The target was a HalOD (halobacterial output domain) containing protein from Halobacteria, and the sequence used may be just one domain of it. The site in question was a stretch of beta strands with neighboring loops and a helix, where hydrophobic side chains and prolines lay among several arginines.

Target sequence: MADSSIETTVEAHIHQEHADVCSAIEVCADAVAETWSTPSVTGGRAIVDPFRTRLERTGVLERLPGVLADLVVTAGYRLSAPPAPAPPYVVVTSRGVLLRATIEPGRLVVELEAFELDPERHTYSRRDGLAVSASLR

Starting minibinder, 66 residues: RPSARLRRLRRRLQRLMQEAYNQFEHNEELLERVEDMIDEVEETMGDEDAAEEKIDEFEEFLEDNA

Computed backbone of the complex, before any changes:
């Protein structure tokens, strides 16, 4: 129950205060998908490398540590050190972007999913928009 | 100022974490365990010997499940 309340609060905060970053991630994901000759691609490396490159070139990747720090504060905690736009704080995955922090009650994991995995076919497609989920694990 | 050793341990962790997500992209159970191991590493980064030991354990996990 307390974990669910934190998760809901963090998800709401992203939509309310970081909509511009979410939109920028969507633009980067759209640009990646626009290079595909088919609606889906196999293998996550076909997404990760070009997606990271676009996030870097547009300046979005460098903004993500600040987003994470703000989400941690919104959850009621503080990071012990400044986060970086790299693991373990920021991970570019084949599904999107993962923001991650270890805080006192557990691990705050925020997934910003731009690509959908079909596990039966091992293919990825561009999902509509950006799916935001927060979990305290 | 972080030491040269601490910076190398952080770069090593960054490499291993990215490798874990690449290797286990279709395996949510293994990725969940990866996240748990990263928590353990992060808890030890104030002690470079302990951190290196945990990073070694993480690398062994990746090798065992490769």
């Amino acid at each position: 129950m307390a974990d669910s309340s934190i998760e809901t609060t963090v998800e709401a905060h992203i939509h309310q205060e970081h909509a511009d970053v979410c939109s920028a991630i969507e633009v980067c994901a759209d640009a990646v998908a626009e290079t595909w000759s088919t609606p889906s691609v196999t293998g996550g490396r076909a997404i990760v490398d070009p997606f990271r490159t676009r996030l870097e070139r547009t300046g979005v990747l460098e903004r993500l540590p600040g987003v994470l720090a703000d989400l941690v504060v919104t959850a009621g905690y503080r990071l012990s050190a400044p986060p970086a736009p790299a693991p373990p704080y920021v991970v570019v995955t084949s599904r999107g972007v993962l923001l991650r922090a270890t805080i006192e009650p557990g691990r705050l994991v925020v997934e910003l999913e731009a690509f959908e995995l079909d596990p039966e076919r091992h293919t990825y497609s561009r999902r509509d928009g950006l799916a935001v989920s927060a979990s305290l694990r | 100022r972080p030491s040269a050793r601490l910076r190398r341990l952080r770069r090593r962790l960054q490499r291993l974490m990215q490798e874990a997500y690449n290797q286990f992209e279709h395996n949510e159970e293994l990725l969940e365990r990866v996240e748990d191991m990263i928590d353990e590493v992060e808890e030890t980064m104030g002690d470079e010997d302990a951190a290196e030991e945990k990073i070694d354990e993480f690398e062994e996990f990746l090798e065992d499940n490769a």

All structures and binding effects here were computed rather than measured, so however reasonable they look, they remain predictions. Each step made one or more swaps in the incumbent, the best binder up to that point, and was judged against it.

## Step 1: D39E

The starting design had no reliably modelled position on the target, so D39, in the binder's second helix, had no assignable partners. Lengthening it to glutamate left predicted binding essentially unchanged. An extra methylene with the same charge did not settle the binder into place, and the starting design stayed.

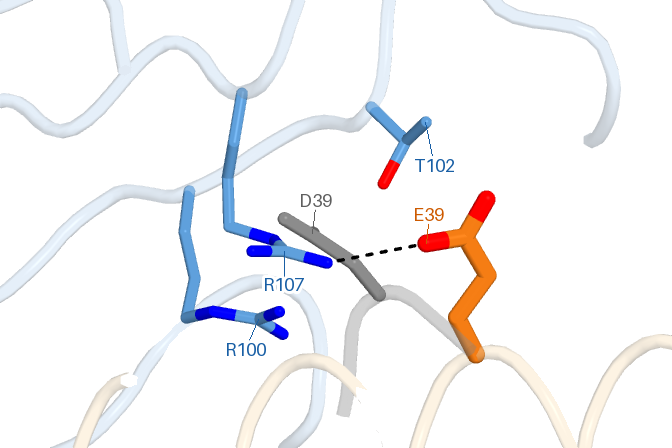
D39E with the old side chain in gray, the new one in orange, and target R100, T102 and R107 in blue. Each close-up shows one of several predicted models, with close polar atoms joined by dashes; only those that persist from model to model count as bonds in the text.

## Step 2: E35H

E35, a turn earlier on helix 2 and likewise without defined partners, became histidine. Predicted binding improved greatly, and this became the incumbent.

The binder now had a well-defined pose. H35 lay against target L98, R100 and R107 and hydrogen bonded with R100, including through backbone. Removing an acid near arginines may seem odd, but a flat, largely neutral ring probably tolerated burial beside leucine better than a carboxylate did.

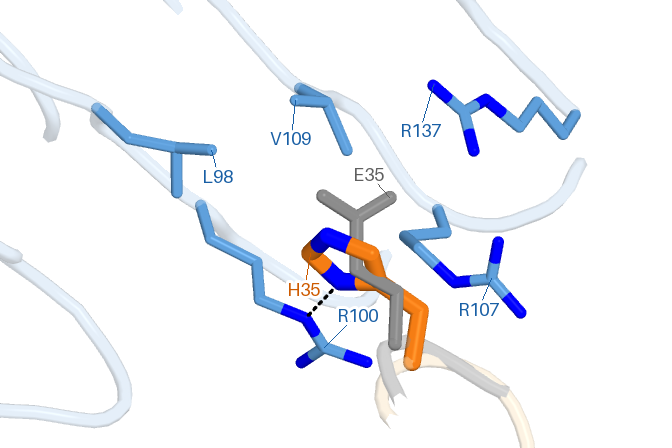
E35H with target L98, R100, R107, V109 and R137.

## Step 3: F24S

Serine replaced F24, a helix 1 residue with no consistent contact with the target. The variant ranked worse. S24 did not engage the target either, but contacts shifted elsewhere: binder H35, for instance, traded its packing against target L98 and R100 for V109. The phenylalanine may have supported the binder's own fold and so positioned the interface indirectly.

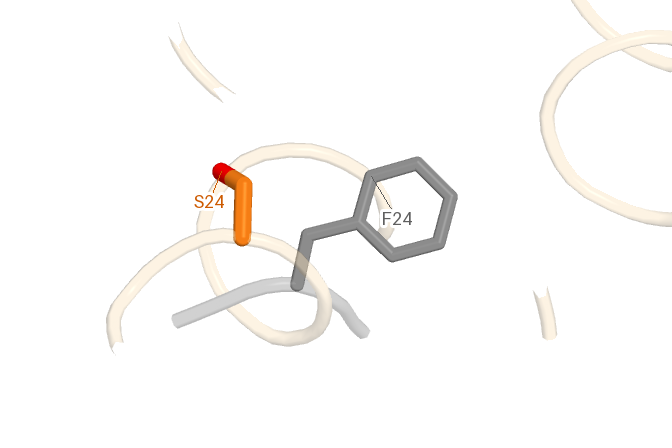
F24S, with no target residue near enough to draw.

## Step 4: Q18D+E42Y

On helix 1, Q18 hydrogen bonded to target R52 and the backbone of V92. On helix 2, E42 formed a salt bridge with target R100 and a hydrogen bond with T102. Swapping both was computed to be strongly unfavorable.

No dependable pose remained. Aspartate is shorter than glutamine and lacks its hydrogen bond donor, while tyrosine cannot form a salt bridge, so either swap could have been responsible.

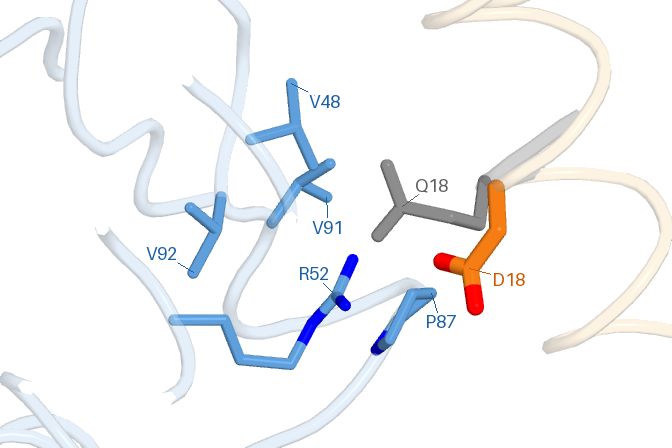
Q18D laid onto the earlier design's pose, with target V48, R52, P87, V91 and V92.

## Step 5: Q18W

Binder Q18, the partner of target R52 and V92, was next changed on its own to tryptophan. Predicted binding fell sharply, and the binder could no longer be placed with confidence. The bulky indole probably did not fit where the slender amide had reached the target's backbone.

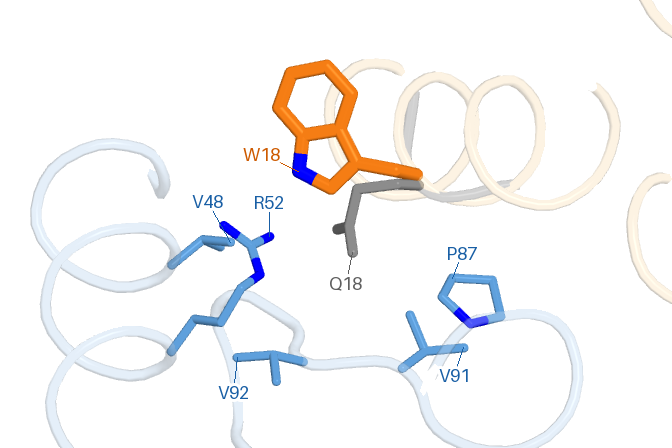
Q18W laid onto the earlier design's pose, with target V48, R52, P87, V91 and V92.

## Step 6: Q14W+Y21A

Both swaps were on helix 1, where Q14 rested against target loop residues A86 and P87, and Y21 covered target V91, T93 and L98. The pair ranked far worse and had no trustworthy pose. Alanine may have left the strand surface uncovered, or tryptophan may have crowded the loop, but the effects could not be separated.

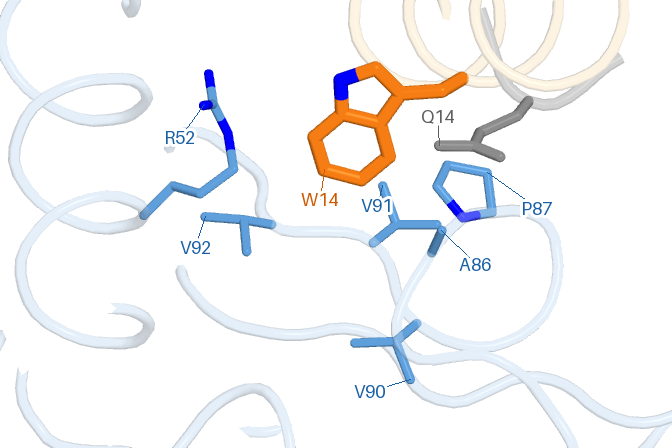
Q14W with target R52, A86, P87, V90, V91 and V92.

## Step 7: Q14I

Isoleucine took the place of binder Q14 beside target A86 and P87. Predicted binding was reduced. I14 kept P87 but not A86, and binder E42 lost its hydrogen bond to target T102. A side chain branched close to the backbone perhaps followed this loop less well than flexible glutamine.

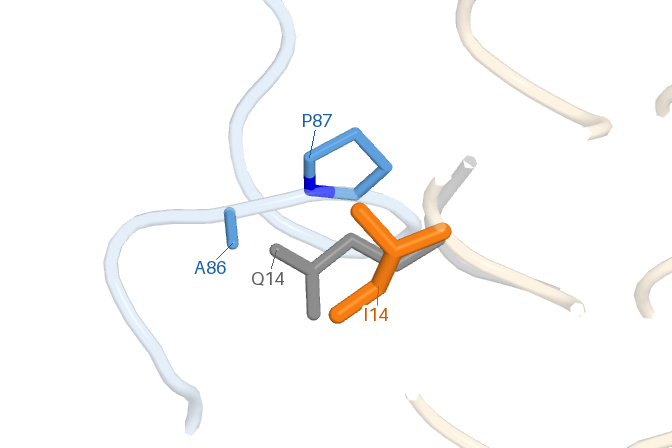
Q14I with target A86 and P87.

## Step 8: Q14V

The same glutamine, lying along target A86 and P87, was swapped for valine. This ranked worse than the incumbent. Again only P87 stayed in contact, and binder E42 lost its links to both target R100 and T102. Together with isoleucine, this suggested that reach and shape mattered more here than hydrophobicity.

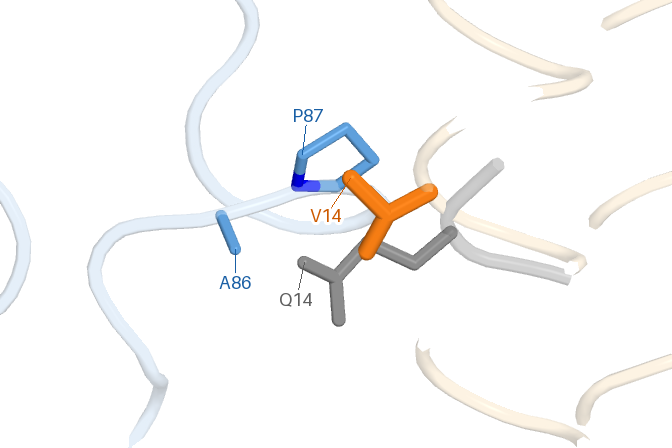
Q14V with target A86 and P87.

## Step 9: Q18H

Histidine was tried at binder Q18, in place of the amide bonded to target R52 and V92. The swap was computed to be unfavorable.

The pose shifted, with H18 leaning on target G44, V48 and S94 instead of making those hydrogen bonds, and binder M17 leaving target P87 and P88. Histidine can donate and accept hydrogen bonds, but apparently not with the geometry that glutamine offered.

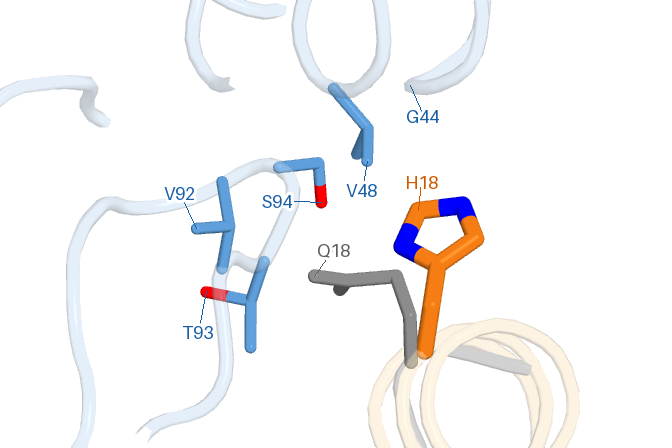
Q18H with the old binder laid onto the new pose, beside target G44, V48, V92, T93 and S94.

## Step 10: E32D

E32 on helix 2, which formed salt bridges with target R107 and R137, was shortened to aspartate. Predicted binding dropped. D32 held R137 but not R107, and on helix 1, Q14 lost target A86 and Y21 lost target V91. Since the charge was the same, the likely problem was reach.

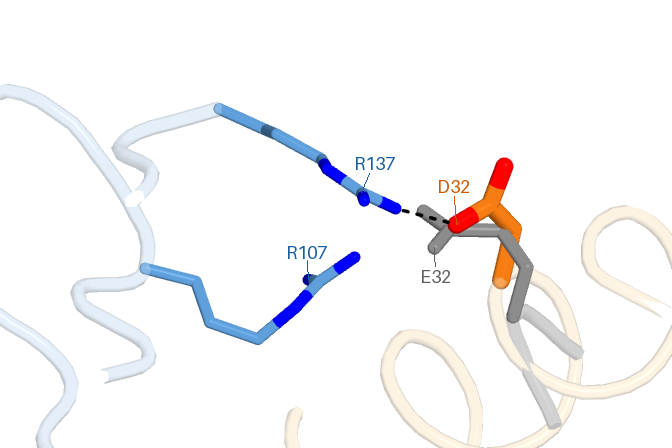
E32D with target R107 and R137.

## Step 11: E25F+E42M

E25, in the loop between the binder's helices, hydrogen bonded to target S94 and Y124 and lay against the latter. Binder E42 engaged target R100 and T102. With both made hydrophobic, the design ranked far worse.

F25 met target R95 and L117, and M42 met P88, while binder H35 lost target L98. The new packing seemingly did not repay the lost polar bonds, though neither swap could be blamed alone.

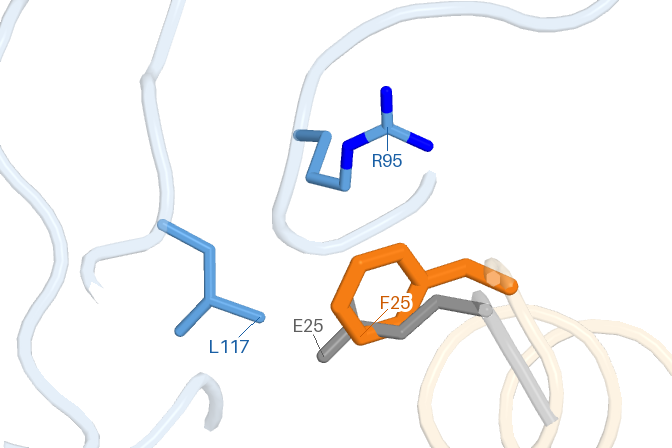
E25F with the old binder laid onto the new pose, beside target R95 and L117.

## Step 12: L13F+M17R

On helix 1, L13 only grazed target P88, whereas M17 nestled against P87, P88 and V91. The double swap greatly reduced predicted binding and left the pose unresolved. Putting a charge on a nonpolar patch of an arginine-rich site was a plausible cause, but the larger residue at binder position 13 could also have contributed.

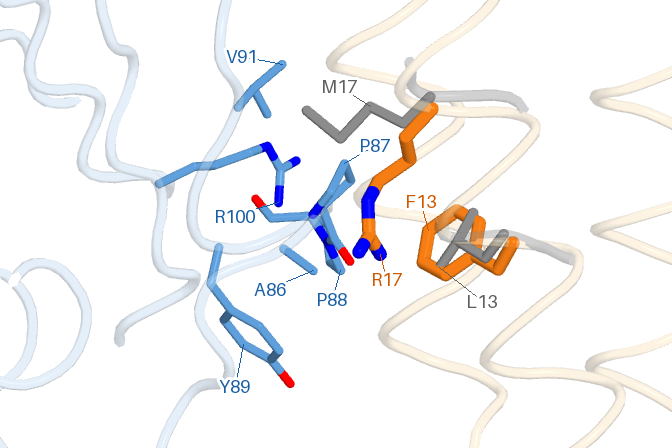
L13F+M17R laid onto the earlier design's pose, with target A86, P87, P88, Y89, V91 and R100.

## Step 13: E25I+H26Y

In the binder's loop, E25 was hydrogen bonded to target S94 and Y124, and H26 just brushed target L117 and H122. The variant ranked far better, and both swaps joined E35H in the new incumbent.

I25 lay against target R95, and Y26 against L117, P119 and H122. Fuller nonpolar contact, perhaps including the aliphatic stem of the arginine, probably outweighed the lost hydrogen bonds. This step did not show how the credit was divided.

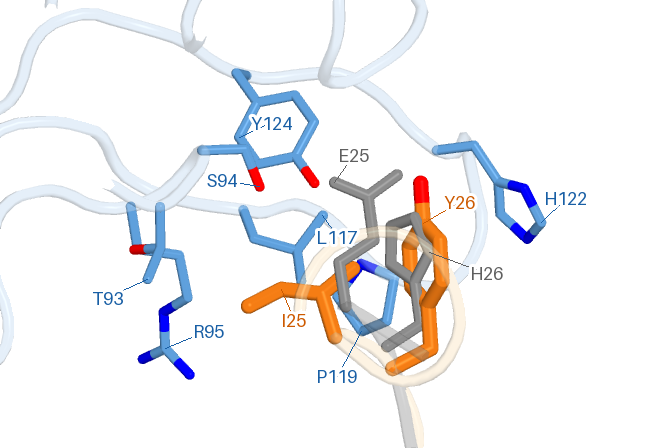
E25I+H26Y with target T93, S94, R95, L117, P119, H122 and Y124.

## Step 14: L13M+E32V

In this incumbent, binder L13 sat against target P88 and binder E32 paired with target R107. Replacing them was computed to be highly unfavorable.

Neither new side chain kept a steady contact, and the binder shifted, with its Q14 and M17 leaving target P87 and its Y26 moving to target R45 and V48. Loss of the salt bridge would fit step 10, although L13M was not tested separately.

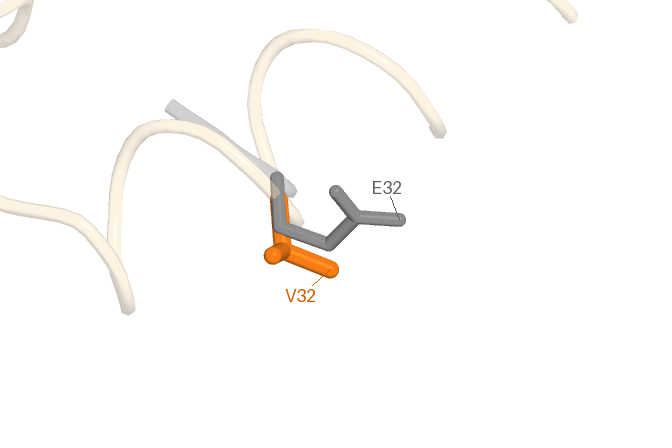
E32V with the old binder laid onto the new pose and no target residue near enough to draw.

## Step 15: E32Q+D36A

E32 and D36, a turn apart on helix 2, both formed salt bridges with target R107. Neutralizing them reduced predicted binding severely. Q32 had no stable partner, A36 scarcely reached R107, and helix 1 contacts rearranged, costing binder Q18 its bond to target R52. Negative charge beside R107 appeared to help hold the whole binder in register.

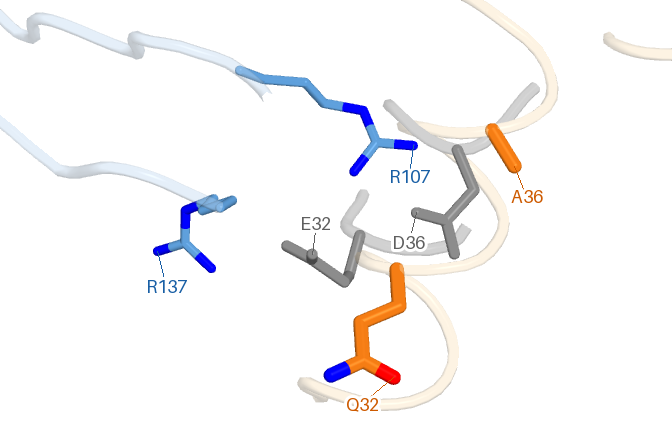
E32Q+D36A with target R107 and R137.

## Step 16: Y21F+H35E

Binder Y21, over target V91, T93 and L98, lost its hydroxyl, while binder H35, against target L98, R100 and R107, reverted to glutamate. The result ranked far worse, with no reliable placement. Step 2 made the reversion the likelier cause, since the starting design with E35 had also lacked a pose, but a cost from Y21F could not be excluded.

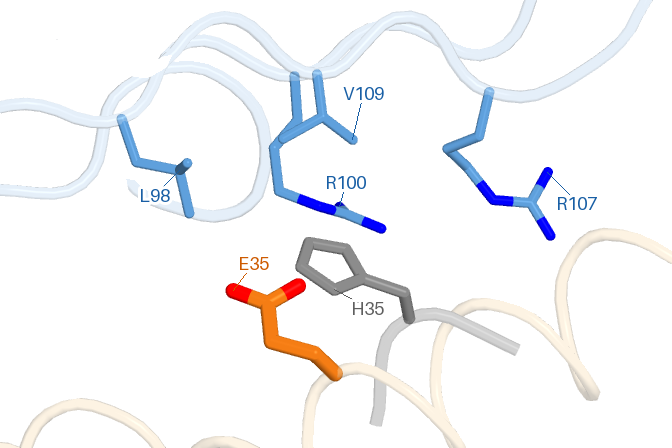
H35E with target L98, R100, R107 and V109.

## Step 17: Y26N

Asparagine replaced the binder's loop residue Y26, which had covered target L117, P119 and H122. Predicted binding improved, and the swap was carried forward.

N26 kept L117 and hydrogen bonded to target R95 and Y124. Binder I25 gained target T93 and binder Y21 gained a hydrogen bond to target R100, although L13, Q14 and M17 on helix 1 each gave up some packing. The small amide probably let the loop seat more precisely.

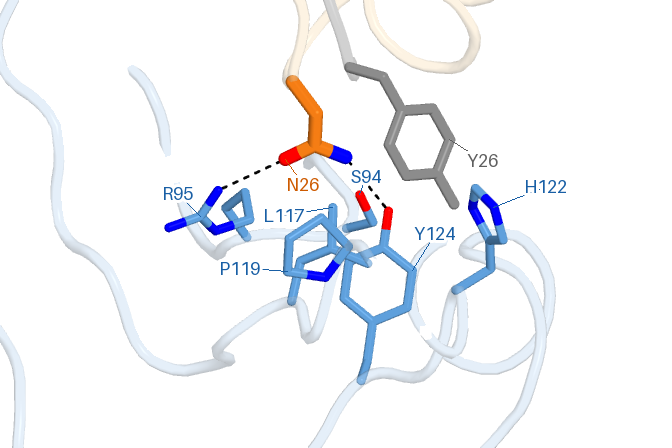
Y26N with target S94, R95, L117, P119, H122 and Y124.

## Step 18: I25Q

The neighboring binder residue I25, resting on target T93 and R95, became glutamine. This was computed to be very unfavorable.

Q25 nevertheless touched target L117 and Y124, hydrogen bonded to Y124 and made a backbone hydrogen bond with R95. Meanwhile, the bonds from binder N26 to target Y124 and from binder Y21 to target R100 disappeared. Glutamine may have competed with its neighbor, but the contacts did not explain so large a drop.

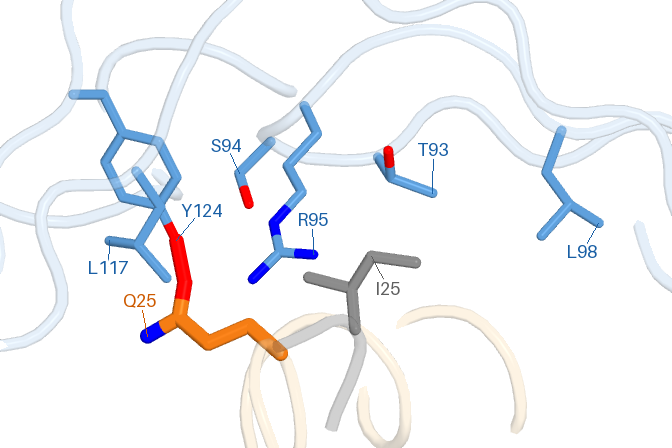
I25Q with target T93, S94, R95, L98, L117 and Y124.

## Step 19: Y21F+N22D

On helix 1, Y21 contacted target V91 and hydrogen bonded to R100, while N22 made only glancing contact with target V48 and V92. The pair ranked worse.

F21 spread over target V91, T93 and L98 but could not make the hydrogen bond, D22 only skimmed V48, and binder I38 lost target P88. Either the missing hydroxyl or an acid near valine might have been the cost.

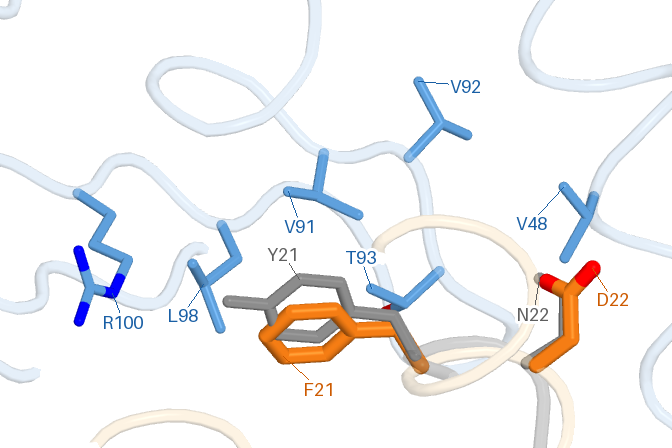
Y21F+N22D with target V48, V91, V92, T93, L98 and R100.

## The resulting design

The best design was the incumbent from step 17, which differed from the start by E25I+H26N+E35H. It ranked far better than the start and had a confidently predicted interface.

Final sequence: RPSARLRRLRRRLQRLMQEAYNQFINNEELLERVHDMIDEVEETMGDEDAAEEKIDEFEEFLEDNA

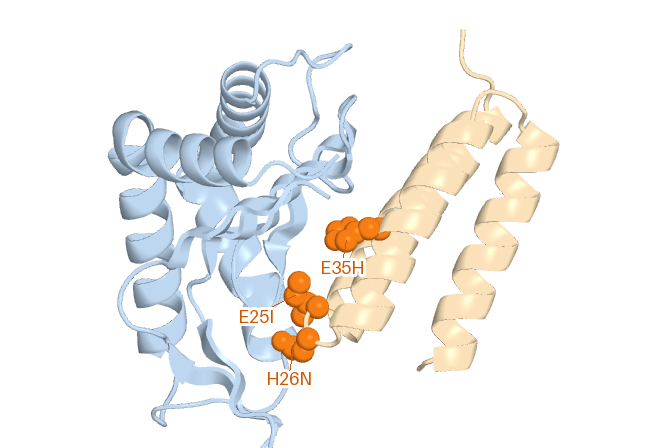
The final complex, with the target in pale blue, the binder in pale orange, and side chains that differ from the start as orange spheres.

## What the predictions favored

On the binder's helix 2, the predictions favored histidine at 35, against target L98, R100 and R107, with acids around it. Binder E32 bridged to target R107 and R137 and did better than the shorter aspartate. Binder D36 paired with target R107, binder D39 with R100 and R107, and binder I38 covered target P88 and R100, though their individual worth in this pose was untested.

On helix 1, they favored glutamine at 14 along target P87, and glutamine at 18 to bond with target R52 and the V92 backbone. Methionine at 17 suited the target's prolines, and tyrosine at 21 combined contact with target V91 and a bond to R100, although both were only varied in double swaps. In the binder's loop, the preferred pairing was hydrophobic isoleucine at 25 against target T93 and R95, with a small amide at 26 bonding to R95 and Y124.

The predictions argued against glutamate at binder position 35, rings at 18, beta-branched residues at 14, glutamine at 25, and stripping the acids that faced target R107. They also favored keeping binder F24 over serine, even though it made no steady contact with the target.